# Substitutions in a minibinder against a Bacillus licheniformis tetratricopeptide repeat protein

The target was a tetratricopeptide repeat protein from Bacillus licheniformis.

Target sequence: MYHILRAFKIYNNHELYTVRKIQCLFVIAGNYDDLMRHDKALPHLENALELAIEIDNKRLISSAYFNIANCHECMGDIDAAVEYAEKAVEINLKEEYNNLPQSLYYSTQLLFKQKNYERAIEIFLIG

Starting binder: SHHNERILKRIHAQIEKPLKTAKRMGQKASKAAAEALIAQIETTLDNGDEITRQLKIDLVQAALEIQKALLKQEAEEAGLTESQYFRNQFN

Backbone model:
């Protein structure tokens, strides 16, 4: 009993620190994006994604997918942006997160930039 | 085909007033008005068996422009850039 409770407390502290590190990485990446240094933002976002997967935090995984998609869009890689944006939609749809409408809008406009109009209409009508 | 032309004219008339309203979004039109316009577009697309591919594309484009205008207005009210405001929706 005592060893199980101690292990649980250590586990909770590790996850809490990991969540805060992910949030810091999002802030750092946002600052680089605001400076138009998307090349420097992307490694921090990829690190945030890896950490979010490690702790199986689906909300933070989805947030990381969106931020990576936005970073690729800003660098002009629309195909990569669509790939990551649709990954975020898949999670938000399955988990029924309140940001699903915003993720649908974001994916739809990227699909329009890609000229994939049939898929864009399909995604738009999910909401 | 005469039936299709009448349907297209009716659809254009139904969205013309909302589209003019969307173009005035920078004049601080209400969020509710923007959402009503988007819902009207969605309803038109759900009846889409009778409308052309190009009209579907144009309707979705109009909805995207409405959503972007609303996003711009909301970011301004929050004192943030559009990029900052939009990222906050996912973080």
């Amino acid at each position: 009993m005592y060893h199980i409770l101690r292990a649980f407390k250590i586990y909770n502290n590790h996850e809490l620190y990991t969540v805060r590190k992910i949030q810091c990485l999002f802030v750092i990446a946002g600052n680089y994006d605001d400076l138009m240094r998307h090349d420097k933002a992307l490694p921090h976002l990829e690190n945030a994604l890896e950490l979010a997967i490690e702790i199986d935090n689906k909300r933070l995984i989805s947030s990381a997918y969106f931020n990576i998609a936005n970073c690729h869009e800003c660098m002009g890689d629309i195909d990569a942006a669509v790939e990551y944006a649709e990954k975020a939609v898949e999670i938000n749809l399955k988990e029924e997160y309140n940001n699903l409408p915003q993720s649908l809008y974001y994916s739809t406009q990227l699909l329009f930039k890609q000229k994939n109009y049939e898929r864009a209409i399909e995604i738009f009508l999910i909401g | 085909s005469h039936h299709n032309e009448r349907i297209l004219k009716r659809i254009h008339a139904q969205i013309e007033k909302p589209l003019k309203t969307a173009k005035r979004m920078g004049q601080k039109a209400s969020k509710a008005a923007a959402e009503a316009l988007i819902a009207q577009i969605e309803t038109t697309l759900d009846n889409g068996d009778e409308i052309t591919r190009q009209l579907k594309i144009d309707l979705v484009q109009a909805a995207l422009e409405i959503q972007k205008a609303l996003l711009k207005q909301e970011a301004e009210e929050a004192g943030l850039t559009e990029s900052q405001y939009f990222r906050n929706q996912f973080n």

All structures and binding effects here, however plausible, were computed rather than measured.

## Design 1: E42I, R53H, V60L, F86Y

Binder E42 lay against target F124, and R53 formed a salt bridge with target E118. V60 touched the target's F112, I121 and F124, and F86 its F66, Y105 and Y106. Relative to the starting binder, this design was predicted to bind about the same, so the start remained the running best.

L60 additionally reached target T108 and A120, I42 and Y86 kept the old partners, and H53 lost the salt bridge. Small gains and losses may have cancelled.

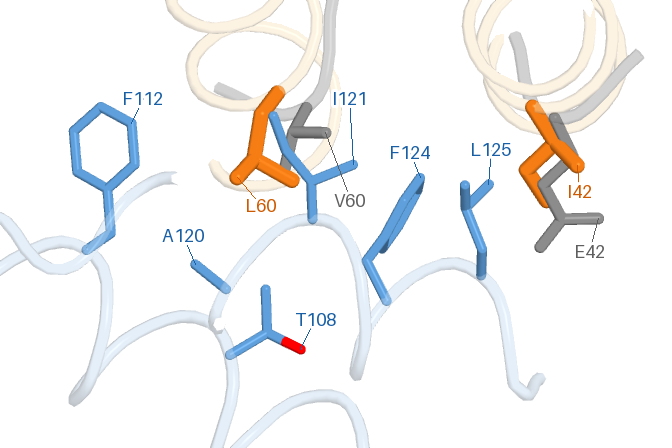
V60L and E42I near target F112, I121 and F124, with old side chains gray, new ones orange and target residues blue. Only one of the repeated predictions is pictured each time, with dashes for its possible hydrogen bonds; the description keeps to bonds found in a majority of the models.

## Design 2: K68L, Q84Y, R87N, F90Y

Binder K68 grazed target Y105. In helix 4, Q84 hydrogen-bonded to target D34, R87 formed a salt bridge with it, and F90 sat among target F66, N99, Q102 and S103. The substitutions were predicted to weaken binding.

The binder shifted, both links to D34 vanished, and Y90 only brushed target R59 and N98. Loosening helix 4 probably outweighed L68's new packing against Y105.

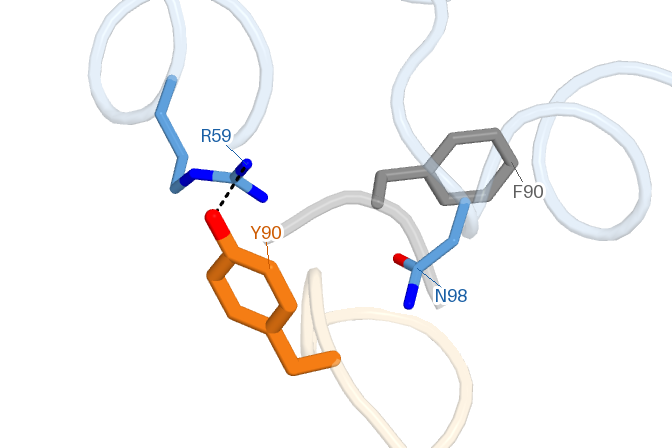
F90Y near target R59 and N98, with the old binder laid onto the new pose.

## Design 3: I57E, K68I

In binder helix 3, I57 rested on target F112 and Y117, while K68 skimmed target Y105. With these substitutions on the binder, predicted binding was far down against the running best.

E57 kept Y117 but lost F112, I68 made no lasting contact, and binder Q84 lost its hydrogen bond. A carboxylate probably suited this aromatic patch poorly, though it was not tested alone.

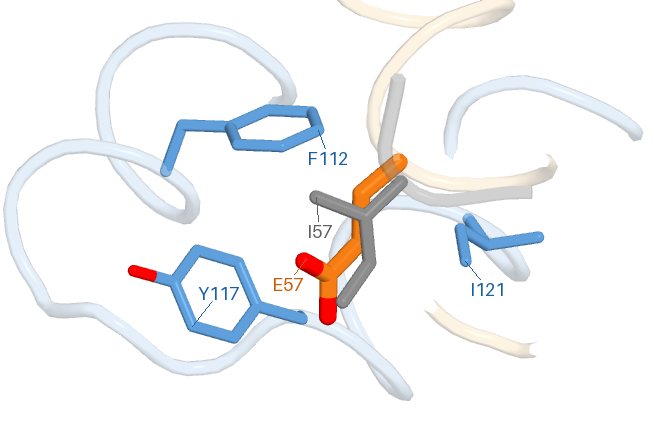
I57E beside target F112, Y117 and I121.

## Design 4: D46I, N91Y

Binder D46 scarcely reached target L125, and the terminal N91 hydrogen-bonded to target N67. In modelled binding, the variant was essentially unchanged, and it was not kept.

I46 stayed peripheral, while Y91 exchanged the hydrogen bond for packing against target F26, possibly an even trade.

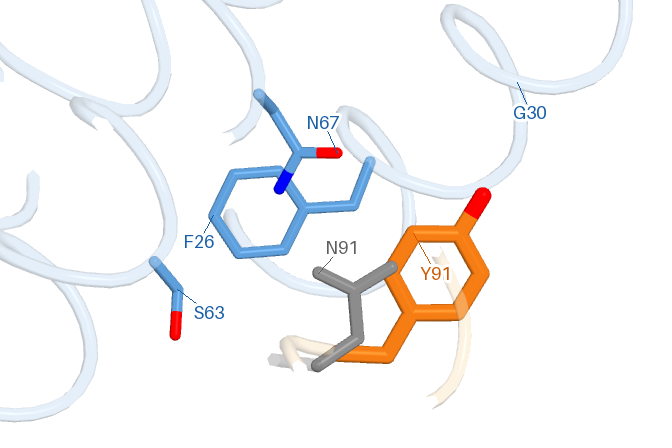
N91Y with target F26, G30, S63 and N67.

## Design 5: E42I, R53M

Binder E42 leaned on target F124, and R53 paired with target E118. Binding to the target was computed, and the result was rough parity with the running best, which stayed in place.

I42 still touched F124, and M53 lay against E118 without a charge pair. That salt bridge therefore seemed dispensable here.

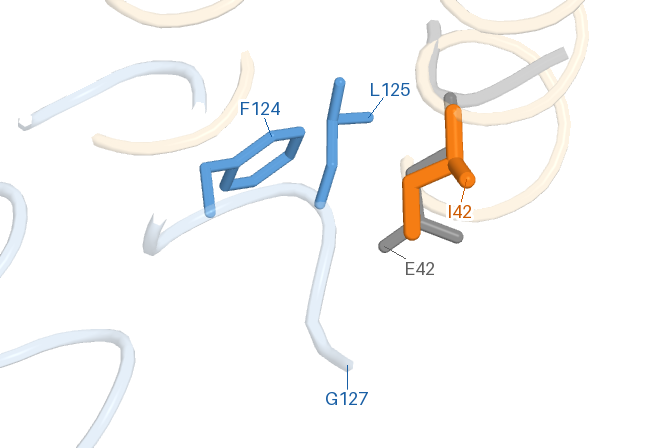
E42I near target F124, L125 and G127.

## Design 6: L64N, Q89R

Binder L64, in helix 3, nestled among target Y105, T108, Q109 and F112, and Q89 touched target Q102. Relative to the running best, this design was expected to bind far worse.

N64 hydrogen-bonded to the Y105 backbone but lost Q109 and F112, whereas R89 retained Q102. The likelier cause was putting a polar amide where leucine had supplied hydrophobic packing.

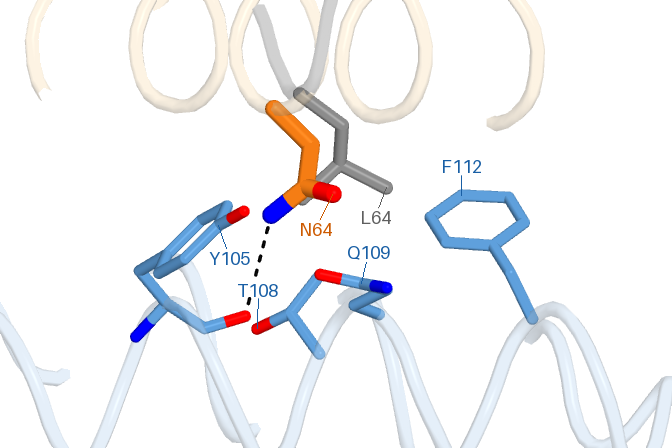
L64N among target Y105, T108, Q109 and F112.

## Design 7: I41Y, L64P

Binder I41, in helix 2, lightly touched target F124, while L64 filled the space between target Y105 and F112. The pair was predicted to weaken binding severely.

No reliable bound arrangement emerged, so there were no new contacts to read. Proline lacks the backbone hydrogen-bond donor a helix needs and may have distorted helix 3.

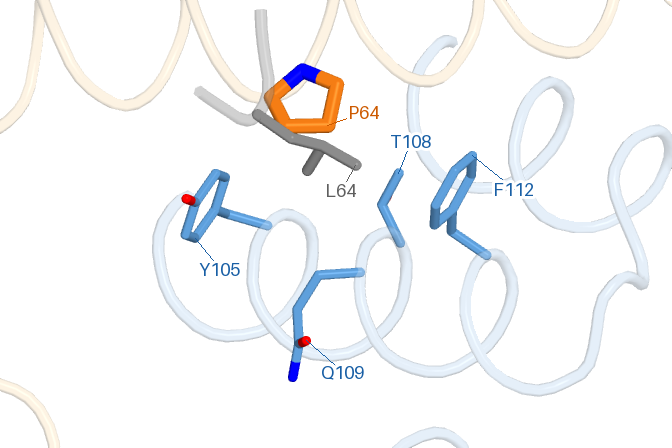
L64P with target Y105, T108, Q109 and F112.

## Design 8: K56V, Q61M, L64F, K68P

Along binder helix 3, Q61 and L64 both contacted target F112, while K56 and K68 grazed target I121 and Y105, respectively. With these substitutions, expected binding fell far below the running best.

Again the binder could not be placed with confidence. Proline within the helix was a plausible cause, as was crowding by F64, and their effects could not be separated.

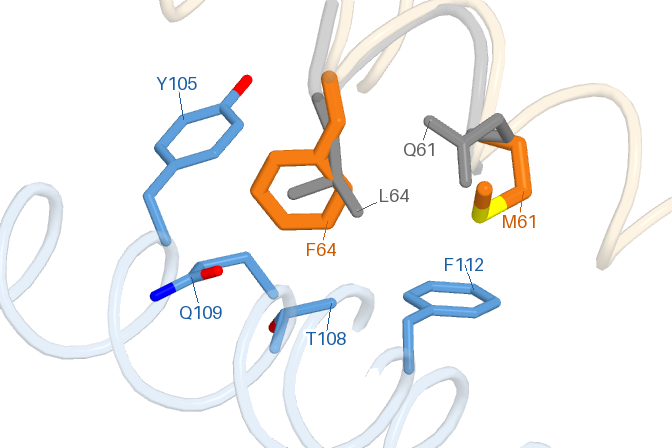
L64F and Q61M with target Y105, T108, Q109 and F112.

## Design 9: D46I, I57Q, L64V, F90M

Binder D46 skimmed target L125, I57 and L64 shared target F112, and F90 lay against target F66, N99, Q102 and S103. Binding-wise, the variant was predicted to be impaired.

Q57 kept its partners, but V64 lost F112, M90 lost N99, and binder helix 2 lost its packing against target F124 and L125. Valine may have been too short for its site, although any of the substitutions could have contributed.

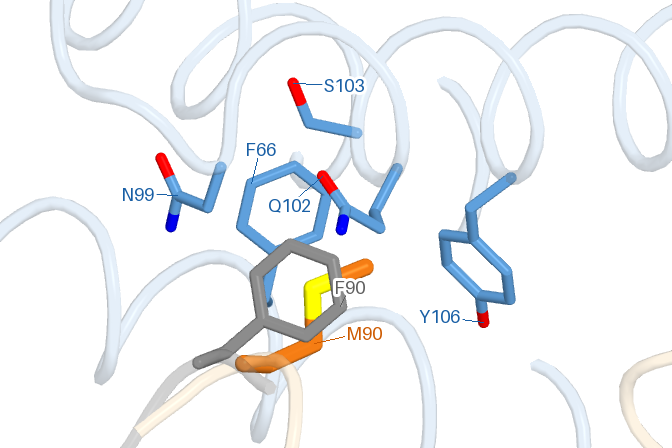
F90M among target F66, N99, Q102 and S103.

## Design 10: R53K, Q61G, A63L, F90Y

Binder R53, Q61 and A63 contacted target E118, F112 and F124, respectively, and F90 made a backbone hydrogen bond to target S63. The binding prediction came out as a loss relative to the running best.

K53 preserved the salt bridge and L63 still met F124, but G61 hardly reached F112. Y90 traded the S63 bond for others to target S62, N92 and N99. Glycine may have cost packing and helix stability, and the added hydrogen bonds apparently did not compensate.

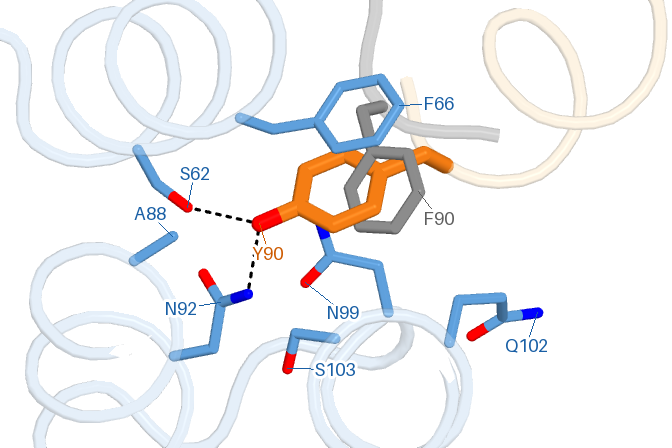
F90Y with target S62, F66, N92 and N99.

## Design 11: D46N, Q67Y

Binder D46 sat at the edge of target L125, and Q67 rested on target Y105. Relative to the running best, this design was predicted to bind better, and both substitutions were carried forward.

Y67 stayed on Y105, while N46 had no stable contact. Binder E42 and L45 left the target, Q14 picked up target F124, and F86 reached target N70. Aromatic packing, removal of a negative charge or the rearranged contacts could each have helped.

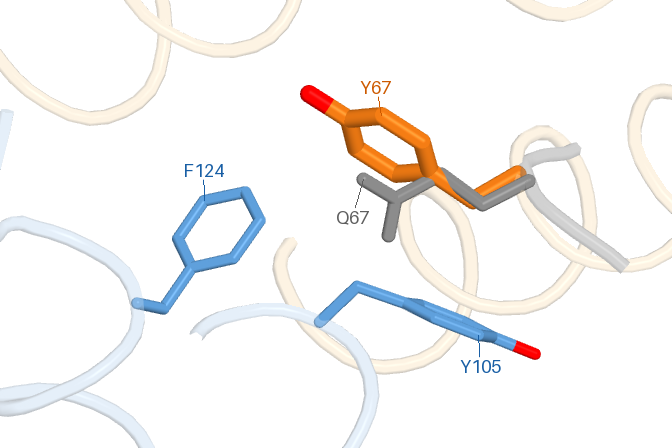
Q67Y near target Y105 and F124.

## Design 12: K17L, L64E, K68M, L71A

Binder K17 grazed target G127, L64 occupied its site beside target Y105, and K68 and L71 had no persistent partners. The substitutions were predicted to weaken binding greatly.

E64 touched only target Y105 and T108, and the other new side chains found no steady contact. Helix 2 regained its packing, but binder Q84 lost target D34. Partly burying a charge at position 64 was the likeliest problem.

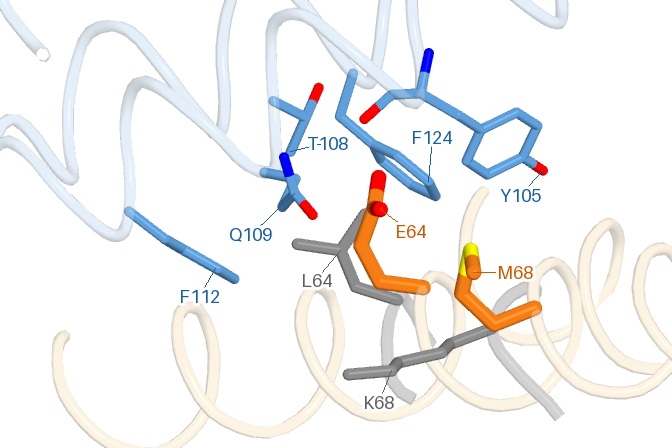
L64E and K68M near target Y105, T108, Q109 and F112.

## Design 13: I11K, F86W

Binder I11, in helix 1, brushed target F124 and L125, while F86 now lay against target N70 and Y106. With this pair on the binder, computed binding was down against the running best.

K11 made no lasting contact, W86 kept only Y106, and binder Q14 and Q84 lost target F124 and D34. Tryptophan may have been too bulky, or lysine unwelcome beside a hydrophobic patch.

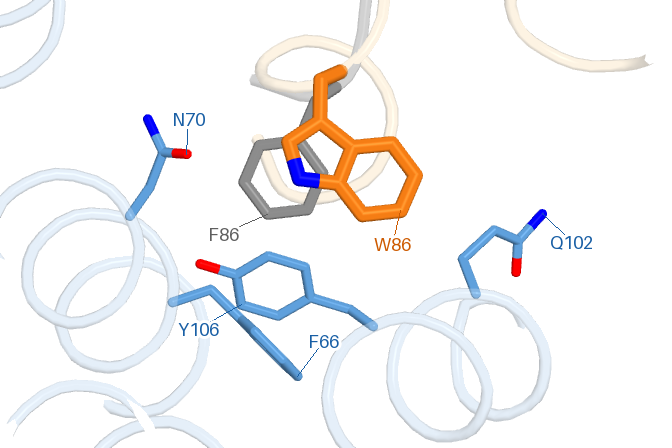
F86W with target F66, N70, Q102 and Y106.

## Design 14: H3R, Y67Q, F86M, F90M

Binder H3 had no regular partner, and Y67, here reverted to glutamine, touched target Y105. F86 met the target's N70 and Y106, and F90 its F66, Q102 and S103. In predicted binding, the variant was improved, and it became the running best.

M86 settled against target F66 and Y105, and M90 added target N99. Q67 kept Y105, and R3 made no steady contact. Binder Q14 and Q89 gained hydrogen bonds to the target's G127 backbone and Q102, respectively. Flexible methionines may have seated helix 4 better, but F90M had also appeared in a losing design, so it could not be credited alone.

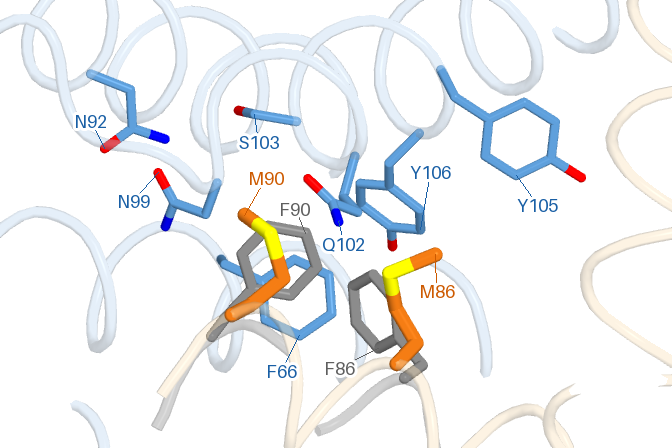
F90M and F86M among target F66, N99, Q102 and Y105.

## Design 15: I57K, Q84K

Binder I57 covered target F112 and Y117, and Q84 hydrogen-bonded to target D34. When binding was modelled, the result was a large loss relative to the running best.

K57 kept both aromatic neighbours and K84 formed a salt bridge with D34, but binder Q14 and K17 lost their bonds to target G127. The local contacts did not explain so large a drop. As with I57E, the cost may have been stripping water from a charge on the aromatic patch.

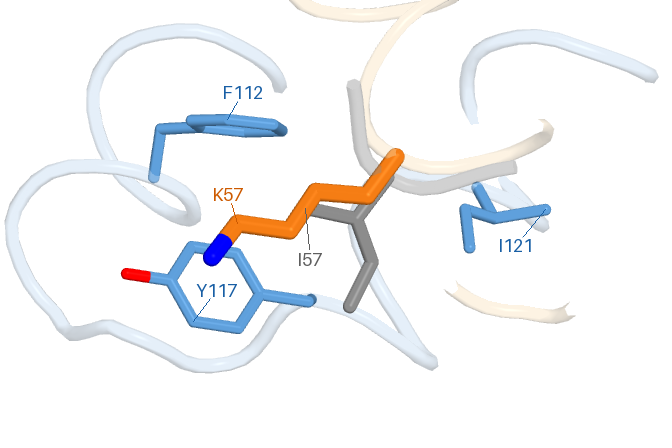
I57K beside target F112, Y117 and I121.

## Design 16: R53V, A63Q, L71Y, M86L

Binder R53 paired with target E118, A63 touched target F124, L71 grazed target Y105, and M86 contacted target F66 and Y105. These substitutions were predicted to weaken binding.

V53 lost the salt bridge, Q63 stayed on F124, Y71 reached target Q102 and Y105, and L86 exchanged Y105 for target Q102 and Y106. Since losing the bridge had been tolerated before, a larger residue at 63 or altered packing around Y105 seemed likelier causes.

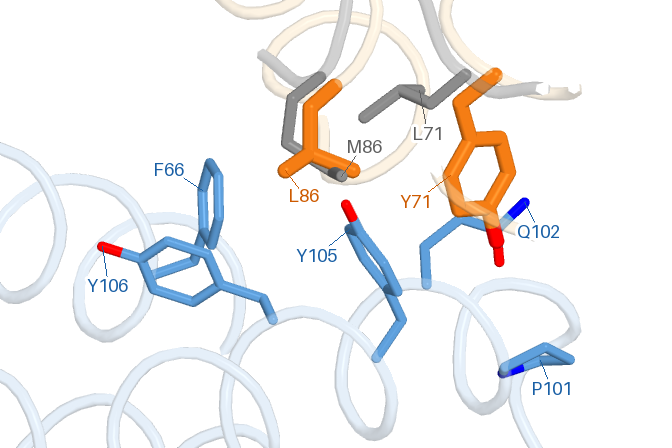
M86L and L71Y near target F66, Q102, Y105 and Y106.

## The final binder and what this target wants

Design 14 was the overall best, carrying H3R, D46N, F86M and F90M. It was predicted to bind far better than the start, with a confidently modelled interface.

Final sequence: SHRNERILKRIHAQIEKPLKTAKRMGQKASKAAAEALIAQIETTLNNGDEITRQLKIDLVQAALEIQKALLKQEAEEAGLTESQYMRNQMN

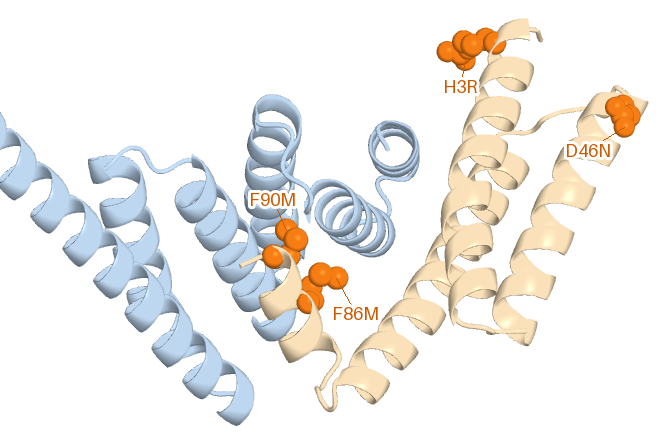
The final complex, with the target pale blue, the binder pale orange and side chains that differ from the start as orange spheres.

The predictions favored a hydrophobic face on binder helix 3: I57 on target F112 and Y117, V60 and A63 against target F124, and L64 among target Y105, T108, Q109 and F112. Leucine appeared acceptable at 60. Every design that replaced I57 or L64 fared worse, though always with other substitutions present.

On helix 4, they favored Q84 and R87 as polar partners for target D34, and flexible nonpolar side chains at 86 and 90 around target F66, with methionine at both in the best design. Helix 1 added hydrogen bonds from R10, Q14 and K17 to the target backbone at L125 and G127. Binder positions 42, 53 and 91 looked more forgiving.

The predictions disfavored designs with charge at binder positions 57 or 64, a shorter or polar residue at 64, proline or glycine within helix 3, larger residues at 63, tryptophan at 86 or tyrosine at 90.